Engineer: The target is the Longin domain-containing protein from Plasmodium.

Its sequence: MCDAVLLCRVSDGLTLVETNSETKNMSHKFELKKLCKKLETFPKLSTIASNQFNYHFLIDNGIAYIAVFPLSYPKKLAFLFLNDICKQFNEELMIQYGTHSIDYRSIIETIEKPYSFIKFGMLSAYIY

The starting minibinder: MLLNRVSIPPEGGTYEEYRRAIRSVLEIILDEPGITPEQRAEAREGYRRNMRELREHFARAAQ

A model of the two together, with the target as the first chain:
Amino acid sequence: MCDAVLLCRVSDGLTLVETNSETKNMSHKFELKKLCKKLETFPKLSTIASNQFNYHFLIDNGIAYIAVFPLSYPKKLAFLFLNDICKQFNEELMIQYGTHSIDYRSIIETIEKPYSFIKFGMLSAYIY
Amino acid sequence: MLLNRVSIPPEGGTYEEYRRAIRSVLEIILDEPGITPEQRAEAREGYRRNMRELREHFARAAQ
Repeated sequence: MCDAVLLCRVSDGLTLVETNSETKNMSHKFELKKLCKKLETFPKLSTIASNQFNYHFLIDNGIAYIAVFPLSYPKKLAFLFLNDICKQFNEELMIQYGTHSIDYRSIIETIEKPYSFIKFGMLSAYIY
Repeated sequence: MLLNRVSIPPEGGTYEEYRRAIRSVLEIILDEPGITPEQRAEAREGYRRNMRELREHFARAAQ
């Protein structure tokens, strides 16, 4: 069970996509926002743990894919989940911006406001 | 709430990348408003543990 998903621009921590945050568990959102300010030096794959949650990170092409899972959830499955989210997001970028340029990194760096991708199929991947 | 561990998955990055991530976690914890001296000491102990585990991980990988 995934408690939250957040996609951030690595260069400055700007939120690109996040799960709807009307949740009762607001504490990990606060910690996530702090972590997003430090993404520039994170490795491609990492896990940072608190007493209740694992925060799993996948860094790809200037985008951080971050998922929050209970400590009991297997790390291998969490990273497979993040890899699938990454593939889905790149597919959405191709749909929105076409195949003329595959340098989506430069497009991502020009964004001024967060996107909401919660309505896309990525939301269904958060739930059984 | 204290972020006191960093895991190194099989495909992990470099020692320096993980060292910087471990340091960043410590900085986040120490900047928490209202942190007590006991919590500060606990955070520093967590940092030492994380660095020890990191060094041990890369020492094993070198064998």

Analyst: All structures and outcomes discussed here are a model's predictions, plausible but untested by experiment.

Engineer: The first trial is N4V, in the binder's strand. How does it fare?

Analyst: It is predicted to be advantageous, and becomes the best design so far. N4 makes a backbone hydrogen bond with target A49, whereas V4 has no lasting contact. The strand pairing slides: binder S7 leaves target T47 and replaces binder R5 opposite A49, while binder V6 and I8 settle against target I48. The benefit may be indirect, coming from this new hydrophobic packing.

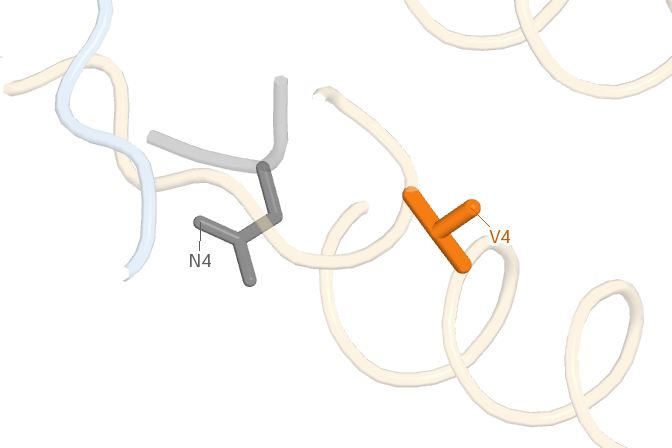
N4V, with the old binder laid onto the new pose, the old side chain gray and the new one orange; target residues, blue in close-ups, are too distant to appear. Here and below, any dashes link polar atoms that lie close in one sampled model; the text goes by what most predictions agree on, which may be fewer bonds.

Engineer: With V4 kept, what about E11N+E17M, in a loop and the first helix?

Analyst: The pair is predicted to be damaging. E11 lies against target K75 and F79 and forms a salt bridge with K75, but neutral N11 holds neither residue. M17 rests on target P43 as the glutamate does. The pose also shifts, returning the strand to its original pairing. Neither mutation can be blamed separately.

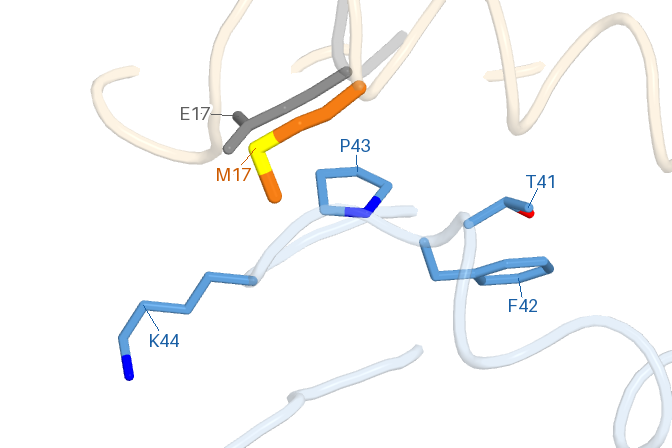
E17M beside target T41, F42, P43 and K44.

Engineer: What does R20I do in that helix?

Analyst: The prediction is that it is damaging. Isoleucine sits against target T41, which arginine only grazes, but the pose shifts and binder V6 and I8 both come off target I48. The local gain may not repay that loss.

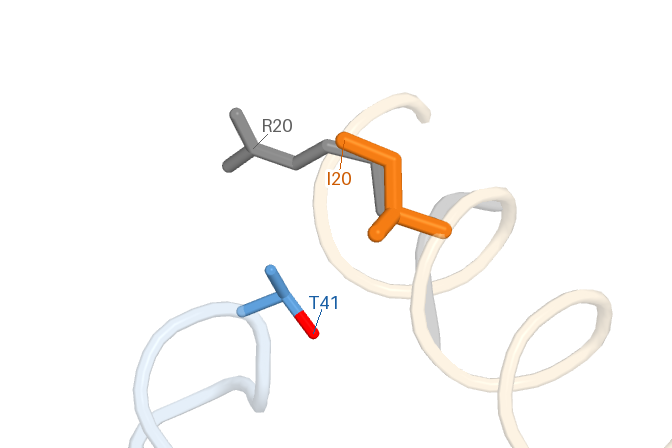
R20I beside target T41.

Engineer: And V25L, further along the helix?

Analyst: That mutation is predicted to be damaging. V25 lightly brushes target L35, F42 and I48, and the larger leucine makes firmer contact with I48. The contacts don't explain the result.

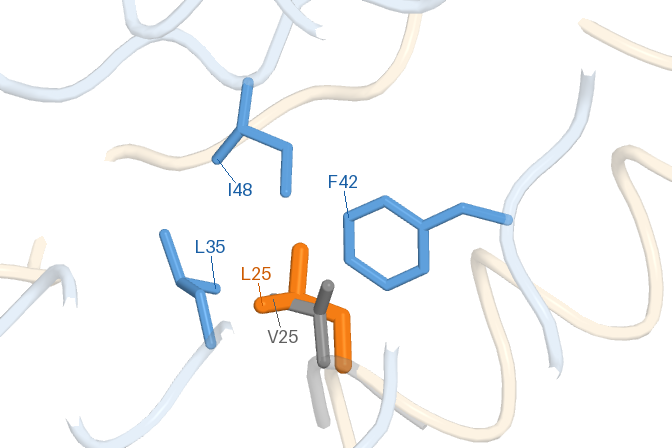
V25L with target L35, F42 and I48.

Engineer: How about I28Q, also in the first helix?

Analyst: It is predicted to be severely damaging. I28 nestles against target K34, L35 and K38, and with glutamine the model cannot place the binder reliably. A leucine and the hydrocarbon stems of two lysines make a greasy surface, which probably suits isoleucine much better than a polar amide.

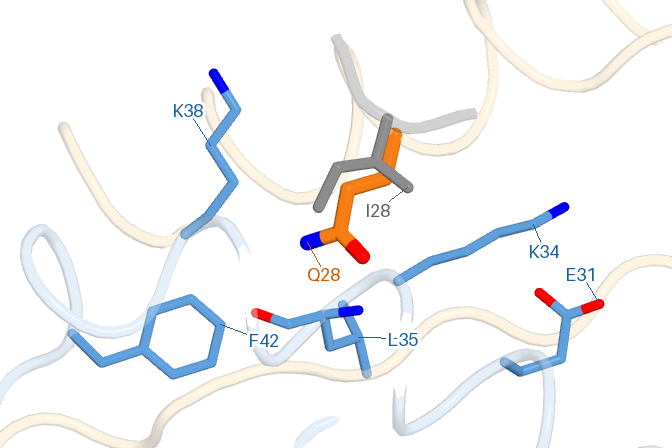
I28Q laid onto the earlier design's pose, with target E31, K34, L35, K38 and F42.

Engineer: What happens with I28A+E32P, which also alters the following loop?

Analyst: Together they are predicted to be highly damaging, and no dependable pose emerges. Alanine has little bulk to offer target K34, L35 and K38. Proline cannot make the salt bridge from binder E32 to target K34, and it restricts the backbone. Either mutation, or both, could be responsible.

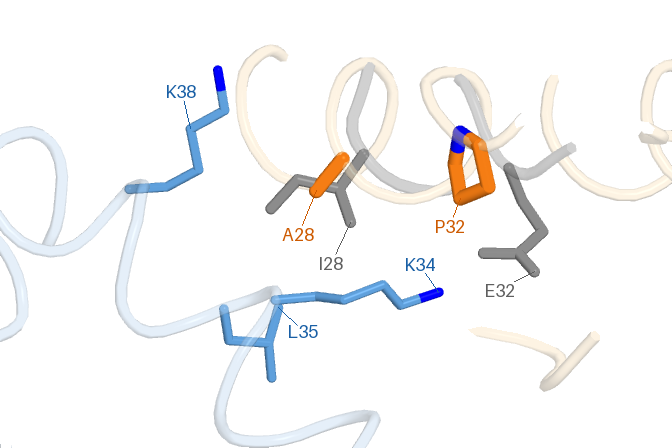
I28A+E32P with target K34, L35 and K38.

Engineer: What about R5A+A21K, in the strand and the first helix?

Analyst: This combination is predicted to be severely damaging, leaving the binder's placement uncertain. Beforehand, R5 only skims target A49, S50 and N51, and A21 skims target T41, F42 and P43. A long, charged lysine may fit poorly by that largely nonpolar patch, though removing the arginine could also matter.

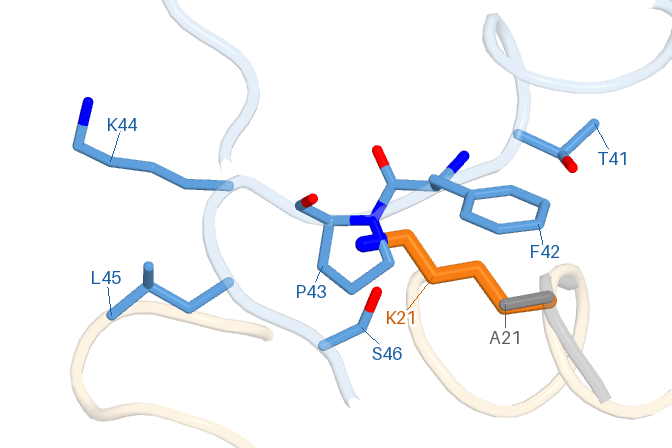
A21K laid onto the earlier design's pose, with target residues T41 through S46.

Engineer: And S7D+A21L, again in the strand and the first helix?

Analyst: The pair is predicted to be advantageous, so both join V4 in the best design so far. The pose shifts: where S7 pairs with the backbone of target A49, D7 pairs with target T47 and forms a salt bridge with target K75. L21 rests on target F42 and P43, which alanine hardly reaches. Binder R5 regains target A49 and binder P9 meets target L45. In exchange, binder V6 and I8 leave target I48, and binder E11 loses its bridge to K75. Both the charge pairing and the added nonpolar bulk could contribute.

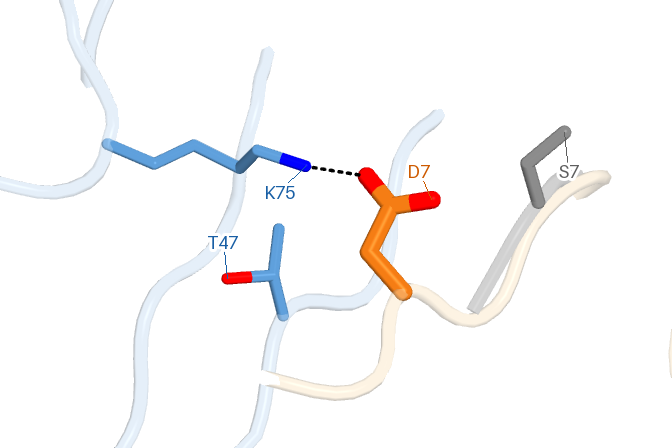
S7D with target T47 and K75, the old binder laid onto the new pose.

Engineer: From that design, how does R5I fare in the strand?

Analyst: It is predicted to be damaging. I5 keeps the backbone hydrogen bond with target A49 but loses arginine's packing there, and binder D7 no longer leans on target T47. Binder L2 gains contact with target E31 and L35, and binder L3 bonds to the A49 backbone, but these apparently fail to offset the looser strand packing.

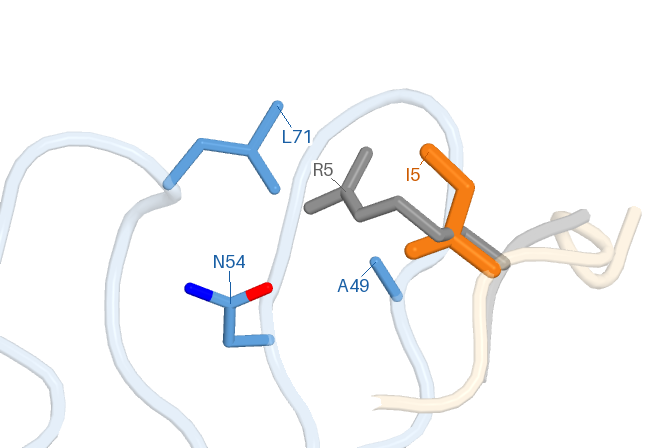
R5I with target A49, N54 and L71.

Engineer: What about two strand mutations, R5P+D7E?

Analyst: They are predicted to be strongly damaging. P5 still touches target A49 but loses the backbone hydrogen bond, consistent with proline having no amide hydrogen to donate. E7 keeps the backbone bond to target T47 and still lies against target K75, yet the salt bridge disappears despite the unchanged charge. The trial doesn't separate these two losses.

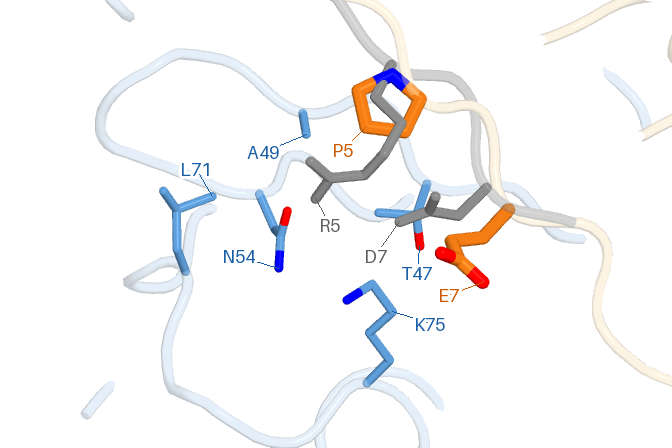
R5P+D7E with target T47, A49, N54, L71 and K75.

Engineer: How does L21A+E32D turn out, in the first helix and the loop after it?

Analyst: It is predicted to be tolerated, with essentially no change, so the best design so far keeps L21 and E32. D32 preserves the salt bridge to target K34. A21 gives up most of the contact with target F42 and P43, and binder R5 and P9 lose some packing. This hints that leucine is dispensable at 21, although E32D could be masking a cost.

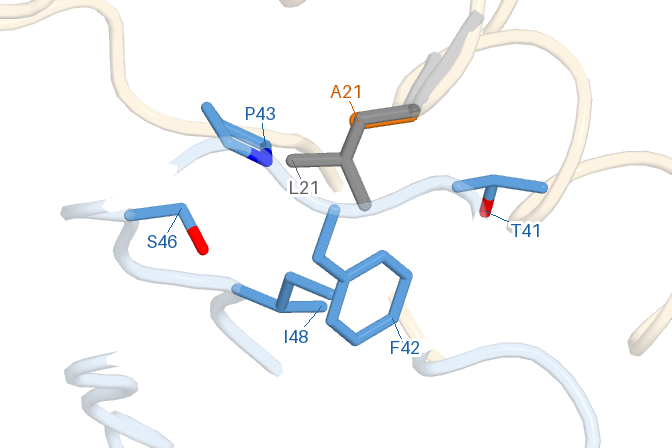
L21A with target T41, F42, P43, S46 and I48.

Engineer: What if the loop's charge is reversed with E32R?

Analyst: That is predicted to be strongly advantageous, and R32 is carried forward. Glutamate pairs with target K34, while arginine pairs with target E31 and also lies against target F30. Its long chain and flat, positive tip plausibly suit an aromatic ring next to an acid. Binder L3 also gains target H28, A49 and S50. These gains seem to outweigh losing the hydrogen bond from binder S24 to target T41 and the salt bridge from binder E27 to target K38.

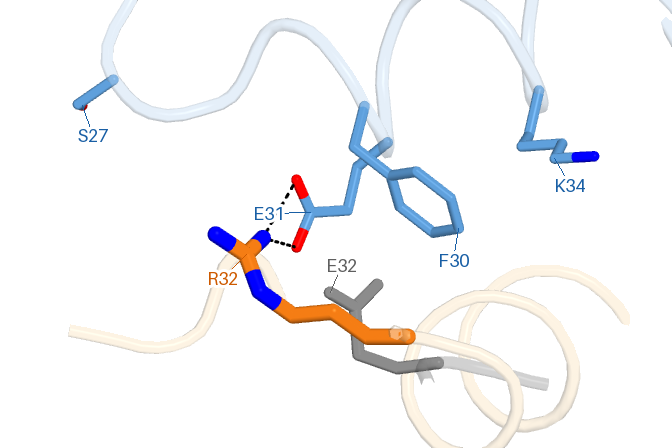
E32R with target S27, F30, E31 and K34.

Engineer: With R32 in place, what does I28Q do?

Analyst: Here too it is predicted to be severely damaging. I28 now spans target F30, E31, K34, L35 and K38. Glutamine hydrogen-bonds to E31 but keeps the packing only at K34 and L35. Binder L3 loses its new contacts, though binder M1 reaches target E31. A hydrogen bond appears to be a poor substitute for broad nonpolar coverage here.

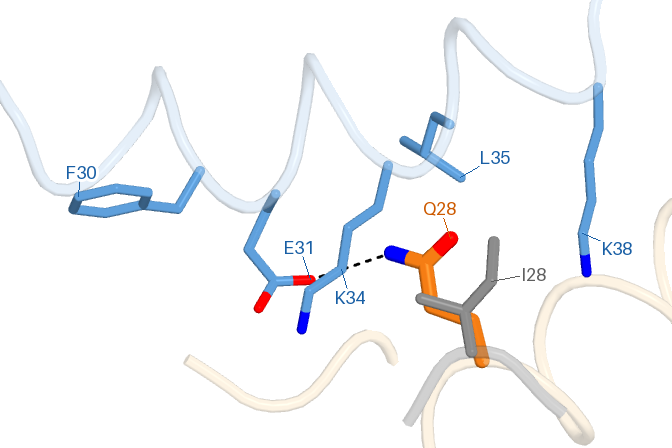
I28Q with target F30, E31, K34, L35 and K38.

Engineer: And R32Q in the loop?

Analyst: Glutamine there is predicted to be highly damaging. The salt bridge to target E31 becomes a hydrogen bond, and the contact with target F30 goes. Binder L3 trades target H28, A49 and S50 for L35. Binder V4 meets target S50 and binder E27 regains target K38, without rescuing the design. This supports the idea that arginine's charge and reach matter.

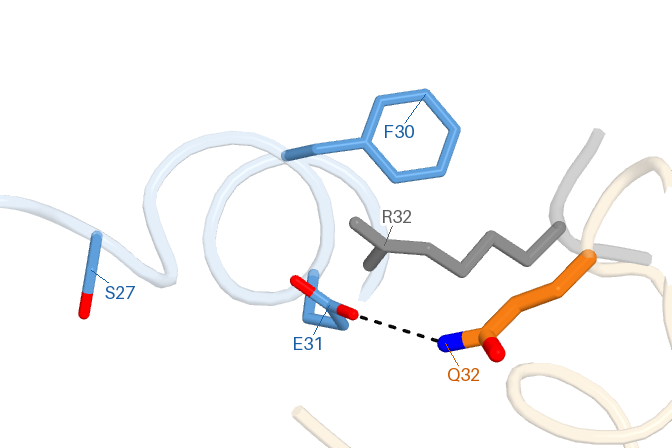
R32Q with target S27, F30 and E31.

Engineer: What about Y18L+I28Q, both in the first helix?

Analyst: The pair is predicted to be severely damaging, with no trustworthy pose. Y18 lies on target P43 and S46 and hydrogen-bonds to the backbone of target L45, a bond that leucine's side chain cannot make. But I28Q is already very damaging alone, so the cost of Y18L is unknown.

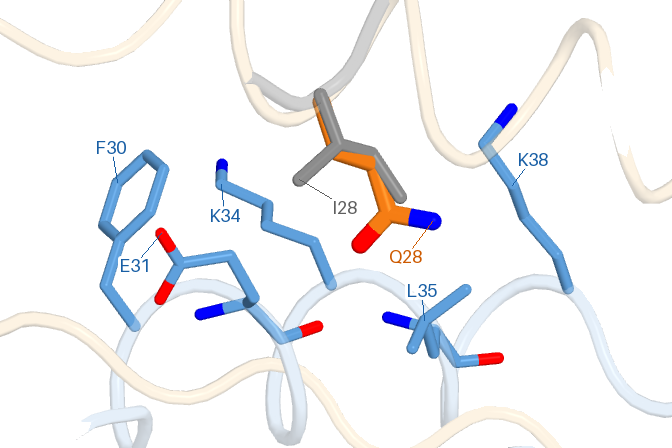
I28Q laid onto the earlier design's pose, with target F30, E31, K34, L35 and K38.

Engineer: How does L3K fare, in the loop before the strand?

Analyst: It is predicted to be strongly damaging. L3 tucks among target H28, E31, I48, A49, S50 and Y55, whereas lysine merely grazes target A49, S50 and N51. Hydrogen bonds from binder V4, R5 and G12 to target A49, N54 and K44, respectively, also vanish, although binder E27 regains its bridge to target K38. Leucine probably anchors this end of the strand in a site that disfavors a charged group.

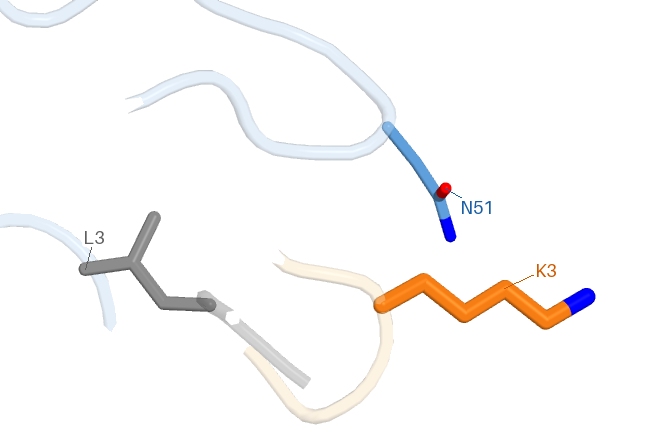
L3K with target N51, the old binder laid onto the new pose.

Engineer: Which design is best overall?

Analyst: The one carrying N4V+S7D+A21L+E32R. It is predicted to be far better than the start, and its interface is modelled with confidence.

Its sequence: MLLVRVDIPPEGGTYEEYRRLIRSVLEIILDRPGITPEQRAEAREGYRRNMRELREHFARAAQ

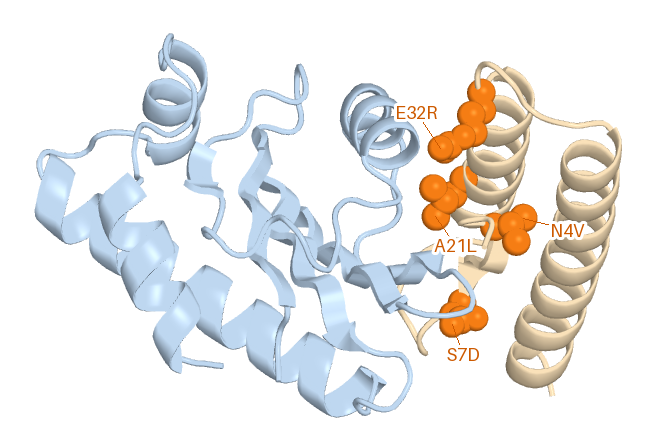
The whole final complex, with the target pale blue, the binder pale orange and the side chains of N4V+S7D+A21L+E32R as orange spheres.

Engineer: So what does this target want from a binder?

Analyst: The predictions favor hydrophobic anchors at binder positions 3 and 28: leucine by target I48 and Y55, and isoleucine against the target helix around L35. They also favor arginine at 32, reaching target F30 and E31. Single mutations support all three.

The favored binder strand pairs its backbone with target T47 and A49, carrying valine at 4, arginine at 5 and, less certainly, aspartate at 7 beside target K75. Binder Y18 and L21 cover the area around target P43, though neither is tested alone and L21 may be dispensable.

The predictions argue against glutamine at binder position 28 or 32, lysine at 3, and isoleucine at 5. Proline at 5 or 32 and lysine at 21 are suspect, but appear only in pairs. Extra hydrophobic contact is not automatically favored either: R20I and V25L each add local packing, yet both are predicted to be damaging.